Q: What is the target, and where does the binder sit?

A: It is a DUF1127 domain-containing protein from Rhodobacterales, possibly just one domain of it. The binder, a nanobody, sits across a mostly helical surface with a short loop running through it. Every effect on binding described here is a prediction drawn from modelled structures, not a measurement.

Q: The target sequence is MAYANATQTAEFGFTARFTAFKNSVAQRMARYRVYRETLVELESLTDRDLNDLGLSRAGIKAVALEAAYGN

The starting nanobody is QVQLQESGGGLVQAGGSLRLSCAASGRTDNVVAMGWFRQAPGKEREFVATVTTNGGITVYADFVKGRFTLSRDNAKNMVYLQMNSLKPEDTAVYYCGALTAGLIGGRIRLSAYWGQGTQVTVSS

Modelled complex:
């Protein structure tokens, strides 16, 4: 006799909600990592290098935020 | 992969105004910022203003001091530079620039694209 799928459905529902929570945390950490890595790389460039990218030193934080969180 | 077309340059008397336009076309979905740079004869290219695509954060060079205003029409991928109170030292070729960001192997890659430039000449 097969046991009711309702028990498995409840466990899948809990697992799916837990997986969605973990993915949300992972996504937020990935965006923060993009922000930090972009910012560090831009901070390491000379003003000439920034100019060649169409940036100023005053604008690097705004660009790093846009790269990580723009959408 | 991004093409930029500037317009609006010309000859104007000191104290006058001009409005520069830049249209971006091609693969514009990853453009993170657009802006303006200028180059006078015998000088290096210098920053004028930039604006981020979604955040809308605008940064101006110190010499602008409220004389220029950068705006963006996101729906048309256009940026505009309203230039008021023009001075002879503003005479230069003005270049529109666009910065793209992409992910390659989980790392961000930035690429710059430039227009052909538009001449602004301010007579005294």

With each chain numbered sequentially, what touches what?

A: The nanobody's CDR2 loop gathers around target Ala62 and Glu66, while CDR3 covers a hydrophobic patch including target Leu42, Leu53, Leu55 and Val63. Framework Arg45 forms a salt bridge with target Asp52. This design is the initial baseline.

Q: The first candidate mutates the binder with Val32→Met in CDR1 and Thr52→Pro in CDR2. What happens?

A: Computed binding goes down sharply, and no reliable pose emerges. In the baseline both residues touch target Glu66, and Thr52 also meets target Ala62 and Val63. Proline could distort the loop, but the two mutations cannot be separated.

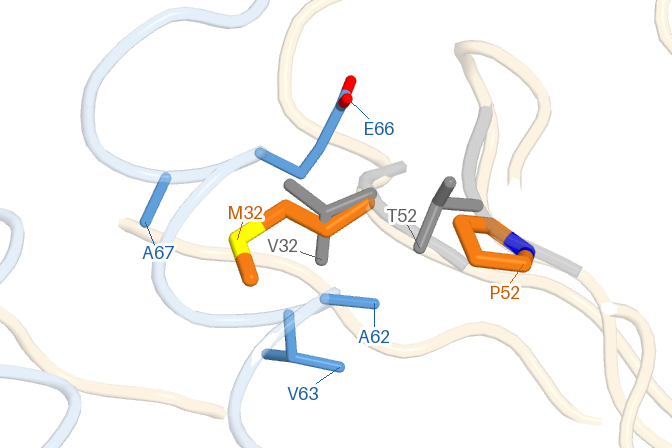
Val32→Met and Thr52→Pro near target Ala62, Val63 and Glu66, with old side chains gray, new ones orange and target residues blue. Throughout, dashed lines are the polar contacts of just the one model drawn; only those that persist from model to model count as bonds in the text.

Q: What about Val32→Ile with Thr53→Ala and Asn54→Asp in CDR2?

A: This comes out far behind in the prediction, with no dependable placement. Binder Asn54 normally hydrogen-bonds to target Glu66, which Thr53 only grazes. Aspartate would put one negative charge beside another, a plausible cause, though it is not tested alone.

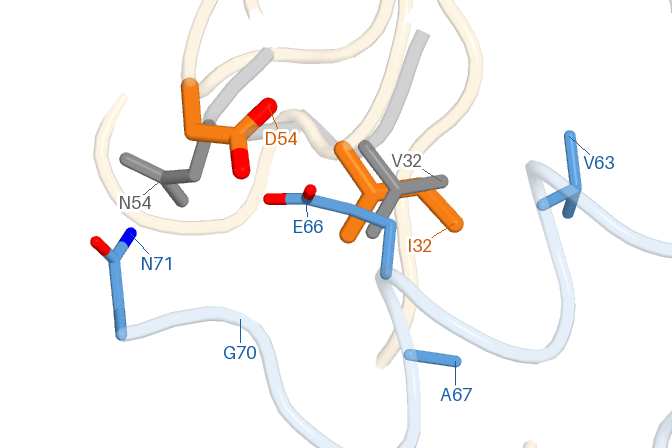
Asn54→Asp and Val32→Ile near target Glu66, Ala67 and Gly70.

Q: And Ile57→Phe in CDR2, plus Leu99→Gly and Leu110→Ile in CDR3?

A: The predicted effect is negative. Phe57 keeps isoleucine's contact with target Ala62, but Gly99 gives up target Leu55 and Val63 and only brushes Leu53, while Ile110 loses target Leu42. Binder Arg45 also loses its hydrogen bonds to target Asn51. Thinner hydrophobic coverage may outweigh a new contact between binder Val32 and target Ala67.

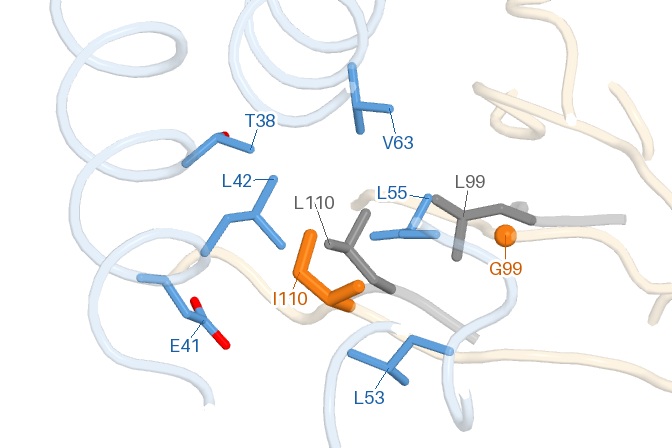
Leu110→Ile and Leu99→Gly near target Leu42, Leu53, Leu55 and Val63.

Q: How does Leu99→Phe fare by itself?

A: It falls far behind in the prediction, leaving the pose uncertain. The leucine nestles against target Leu53, Leu55 and Val63. Phenylalanine is hydrophobic too, so its larger, rigid ring is the likely difficulty.

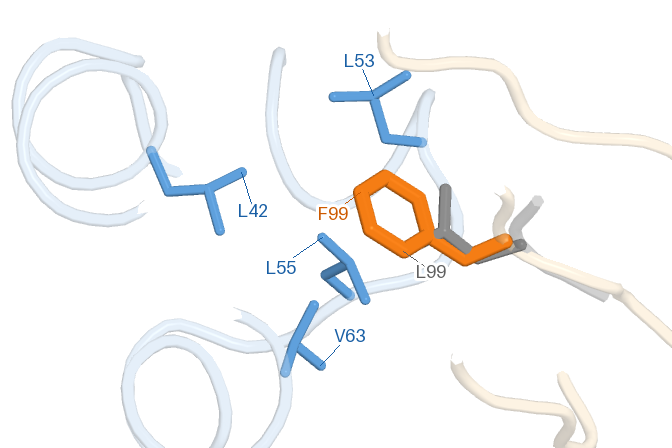
Leu99→Phe near target Leu53, Leu55 and Val63.

Q: Suppose Gly55→Gln in CDR2 comes with Ala112→Phe in CDR3?

A: Computed binding drops steeply, and the complex has no convincing arrangement. Binder Gly55 normally makes a backbone hydrogen bond to target Glu66, and Ala112 rests on target Leu53. A ring may not fit where that methyl group sits, but either mutation could be responsible.

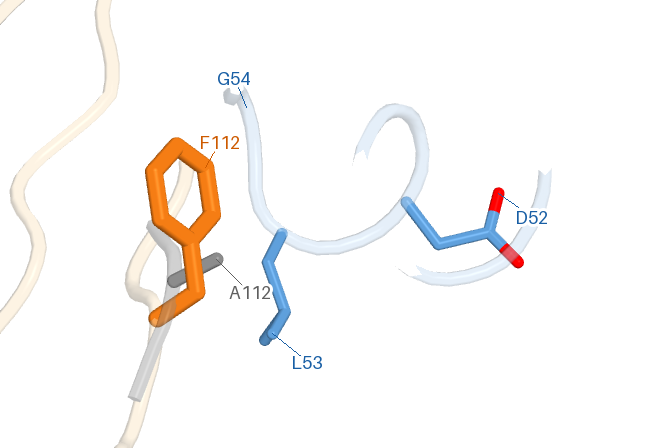
Ala112→Phe near target Asp52, Leu53 and Gly54.

Q: What does Ala33→Gly in CDR1 do?

A: It comes out behind in the prediction. The alanine just grazes target Val63, and glycine makes no consistent contact. So faint a contact hardly explains the loss; added backbone flexibility might.

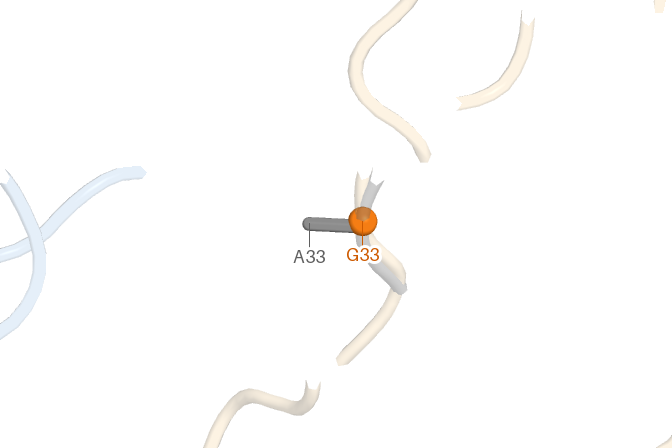
Ala33→Gly, with the old binder laid onto the new pose and no target residue close enough to draw.

Q: And Thr52→Tyr in CDR2?

A: The predicted effect is strongly negative, with no trustworthy pose. Threonine fits against target Ala62, Val63 and Glu66, apparently too close to that helix to leave room for tyrosine.

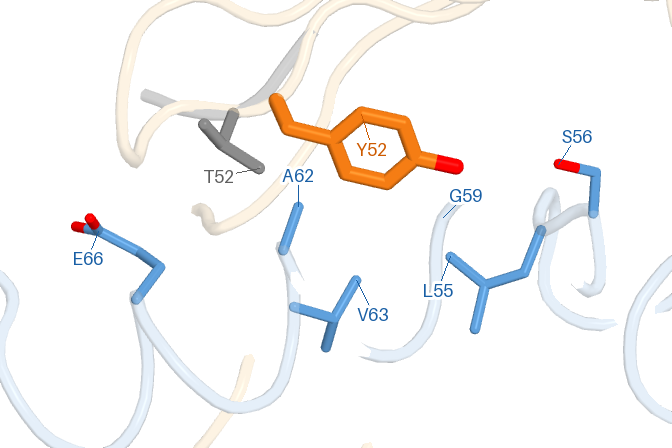
Thr52→Tyr near target Ala62, Val63 and Glu66.

Q: What about Val32→Asn in CDR1?

A: Computed binding is essentially unchanged, so the baseline stays. Asparagine lies against target Glu66 as valine does, suggesting that this contact does not require a hydrophobic side chain.

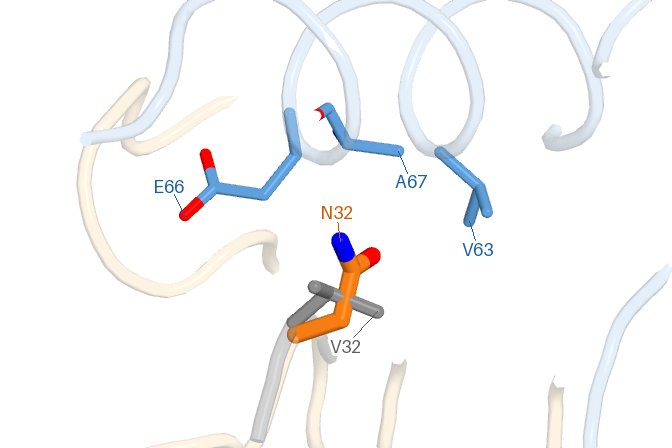
Val32→Asn near target Val63, Glu66 and Ala67.

Q: And Leu99→Val in CDR3?

A: Computed binding goes up, and this candidate becomes the baseline. Valine keeps target Leu55 and trades target Leu53 and Val63 for Gly54. A shorter, branched side chain may let the binder settle more comfortably against the target's loop.

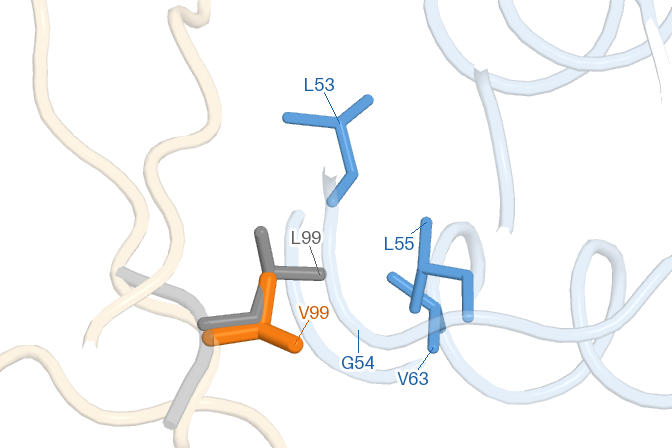
Leu99→Val near target Leu53, Gly54, Leu55 and Val63.

Q: With Val99 in place, what does Ile108→Tyr in CDR3 do?

A: The predicted effect is neutral, and the mutation is not kept. In this baseline Ile108 touches target Val34. Tyrosine retains that, reaches target Ala67 and hydrogen-bonds to its backbone, yet these additions bring no clear gain.

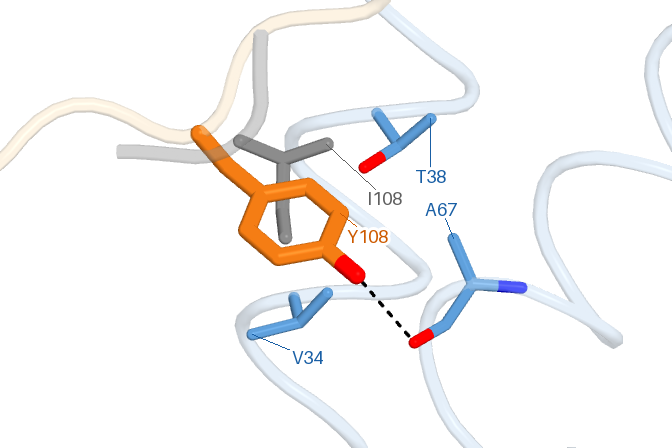
Ile108→Tyr near target Val34, Thr38 and Ala67.

Q: How about Thr52→Leu in CDR2?

A: The candidate lands far behind in the prediction and has no reliable pose. As with tyrosine, the spot beside target Ala62 and Glu66 seems to lack room, though losing threonine's hydroxyl could also matter.

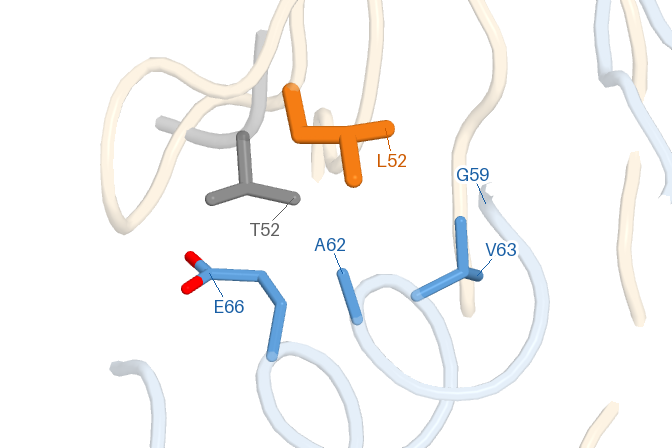
Thr52→Leu near target Ala62, Val63 and Glu66.

Q: What if CDR2 takes Thr53→Ala and Gly55→Tyr?

A: Computed binding holds level, so neither is carried forward. Ala53, like threonine, only skims target Glu66. Tyr55 preserves the backbone hydrogen bond to that glutamate, lies against it and target Tyr69, and hydrogen-bonds to the Tyr69 backbone. There is evidently room here for a large side chain.

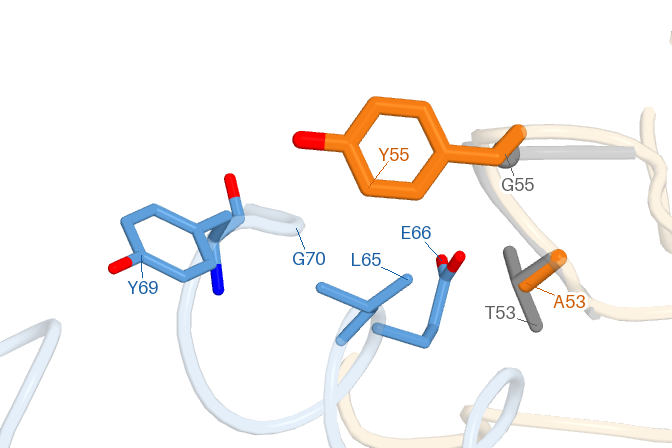
Gly55→Tyr and Thr53→Ala near target Glu66 and Tyr69.

Q: And Val32→Ile in CDR1, with Ala101→Ile and Leu110→Phe in CDR3?

A: Together they come out ahead in the prediction and form the new baseline. Ile32 still touches target Glu66. Ile101 reaches target Ala67, where alanine had no stable contact, and Phe110 extends from target Leu42 to Thr38 and Val63. Elsewhere, binder Val59 gains target Gly59, while binder Thr52 and Asn54 lose some packing. Fuller hydrophobic coverage probably helps, but no single mutation can be credited.

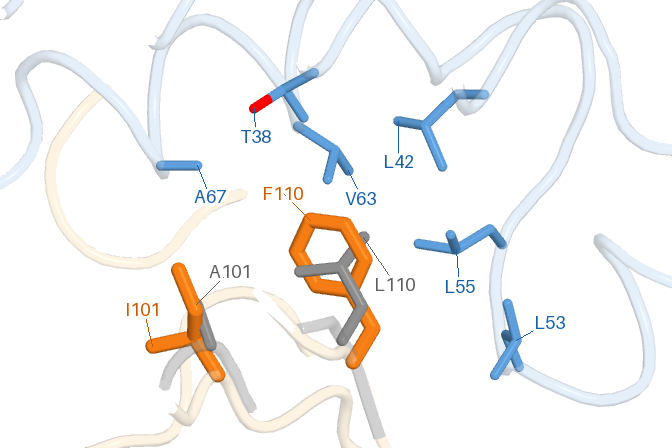
Leu110→Phe and Ala101→Ile near target Thr38, Leu42, Val63 and Ala67.

Q: What about Asn54→Arg in CDR2 with Val99→Trp in CDR3?

A: The predicted effect is heavily negative, and the pose becomes unreliable. In the baseline, binder Asn54 hydrogen-bonds to target Glu66 and the Gly70 backbone, while Val99 sits against target Gly54 and Leu55. Given the phenylalanine result at position 99, tryptophan's bulk is the stronger suspect.

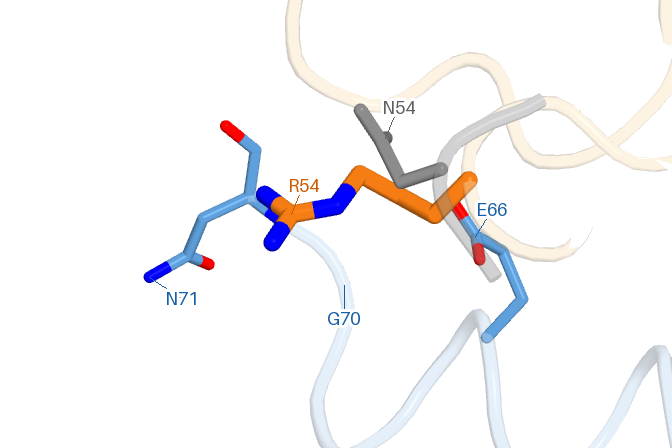
Asn54→Arg near target Glu66, Gly70 and Asn71.

Q: How do Ala33→Ser in CDR1 and Gly55→Ile in CDR2 fare?

A: Computed binding rises, and both join the baseline. Ser33 brushes target Val63, where alanine no longer had a consistent contact. Ile55 keeps the backbone hydrogen bond to target Glu66 and adds packing against target Leu65, Tyr69 and Gly70. Covering that nonpolar surface is a plausible reason, although serine's share is unknown.

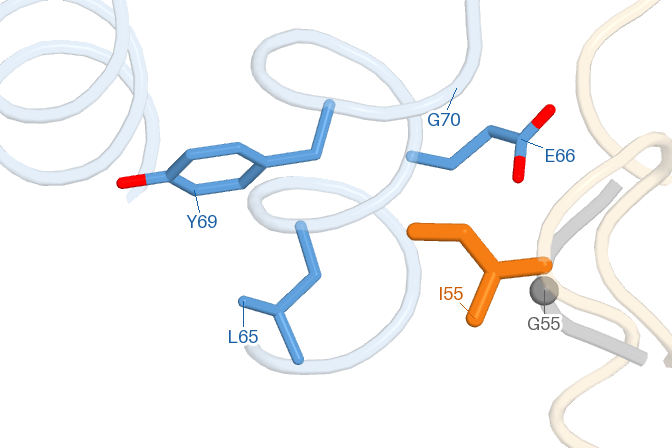
Gly55→Ile near target Leu65, Glu66, Tyr69 and Gly70.

Q: And Thr53→His and Ile55→Leu in CDR2, with Val99→Thr in CDR3?

A: The candidate draws level in the prediction, and the baseline stands. His53 remains marginal to target Glu66, and binder Leu55 covers much the same surface as isoleucine. Thr99, close to valine in shape, still touches target Leu55 and hydrogen-bonds to the backbone of target Leu53 and Gly54. Meanwhile, binder Thr52 gains a hydrogen bond to target Glu66 as Asn54 loses one, so the changes may offset each other.

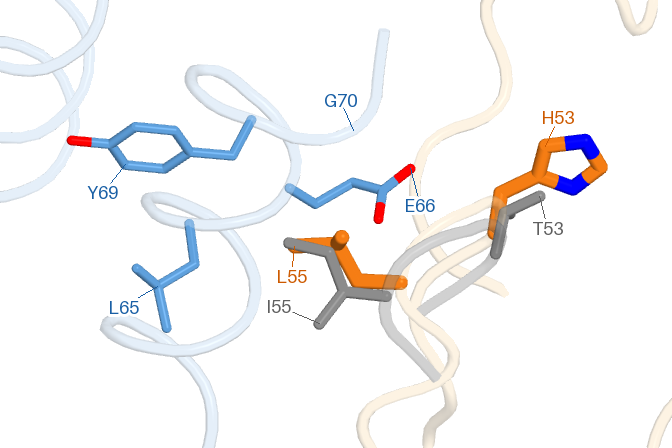
Ile55→Leu and Thr53→His near target Leu65, Glu66 and Tyr69.

Q: What happens with Asn54→Arg in CDR2 and Phe110→Leu in CDR3?

A: Computed binding barely moves, and neither is adopted. Arg54 keeps the backbone hydrogen bond to target Glu66 and packs against it and target Gly70, but loses asparagine's other hydrogen bonds. Leu110 only skims the patch that phenylalanine covers. The contacts do not explain why this costs so little, but arginine's tolerance here points further toward Trp99 in the earlier pairing.

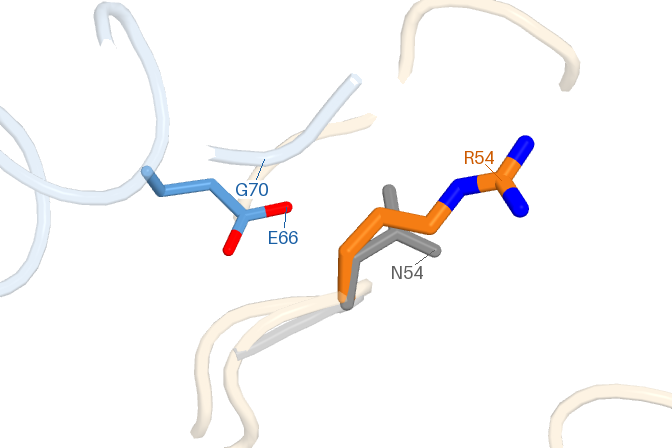
Asn54→Arg near target Glu66 and Gly70.

Q: Which design is best overall?

A: The one carrying Val32→Ile, Ala33→Ser, Gly55→Ile, Leu99→Val, Ala101→Ile and Leu110→Phe. It comes out far ahead of the start in the prediction, with a confidently modelled interface.

Its sequence is QVQLQESGGGLVQAGGSLRLSCAASGRTDNVISMGWFRQAPGKEREFVATVTTNIGITVYADFVKGRFTLSRDNAKNMVYLQMNSLKPEDTAVYYCGAVTIGLIGGRIRFSAYWGQGTQVTVSS

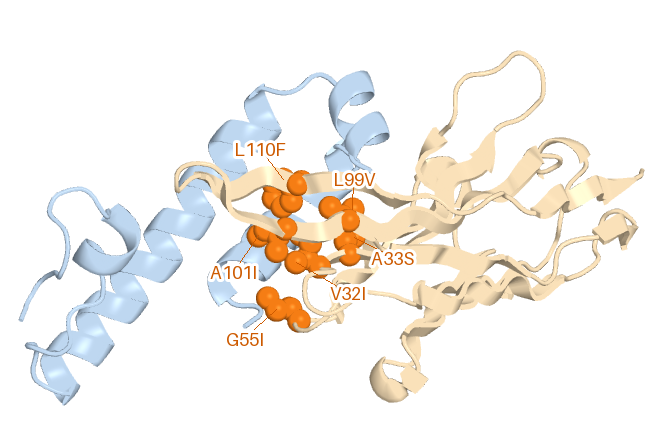
The whole final complex, with the target pale blue, the binder pale orange and side chains that differ from the start as orange spheres.

Q: So what does this target want from a binder?

A: The predictions favor a close fit at binder positions 52 and 99. Keep threonine at 52, against target Ala62 and Glu66, and a compact branched residue such as valine at 99, against target Gly54 and Leu55.

They also favor hydrophobic side chains where there is space: isoleucine at binder 55 over target Leu65 and Tyr69, isoleucine at 101 by target Ala67, and phenylalanine at 110 over target Thr38, Leu42 and Val63. These gains come in combinations, and leucine appears acceptable at 55 and 110.

The best design retains CDR2's hydrogen bonds to target Glu66. Its unmutated framework also holds on, with Arg45 at target Asn51 and Asp52, and Phe37, Phe47 and Trp114 along the target's loop.

Avoid larger residues at binder 52, aromatic rings at 99 and glycine at 33. Proline at 52, aspartate at 54, glutamine at 55, glycine at 99 and phenylalanine at 112 also warrant caution, though each appears only alongside other mutations. Extra contacts alone do not guarantee better predicted binding.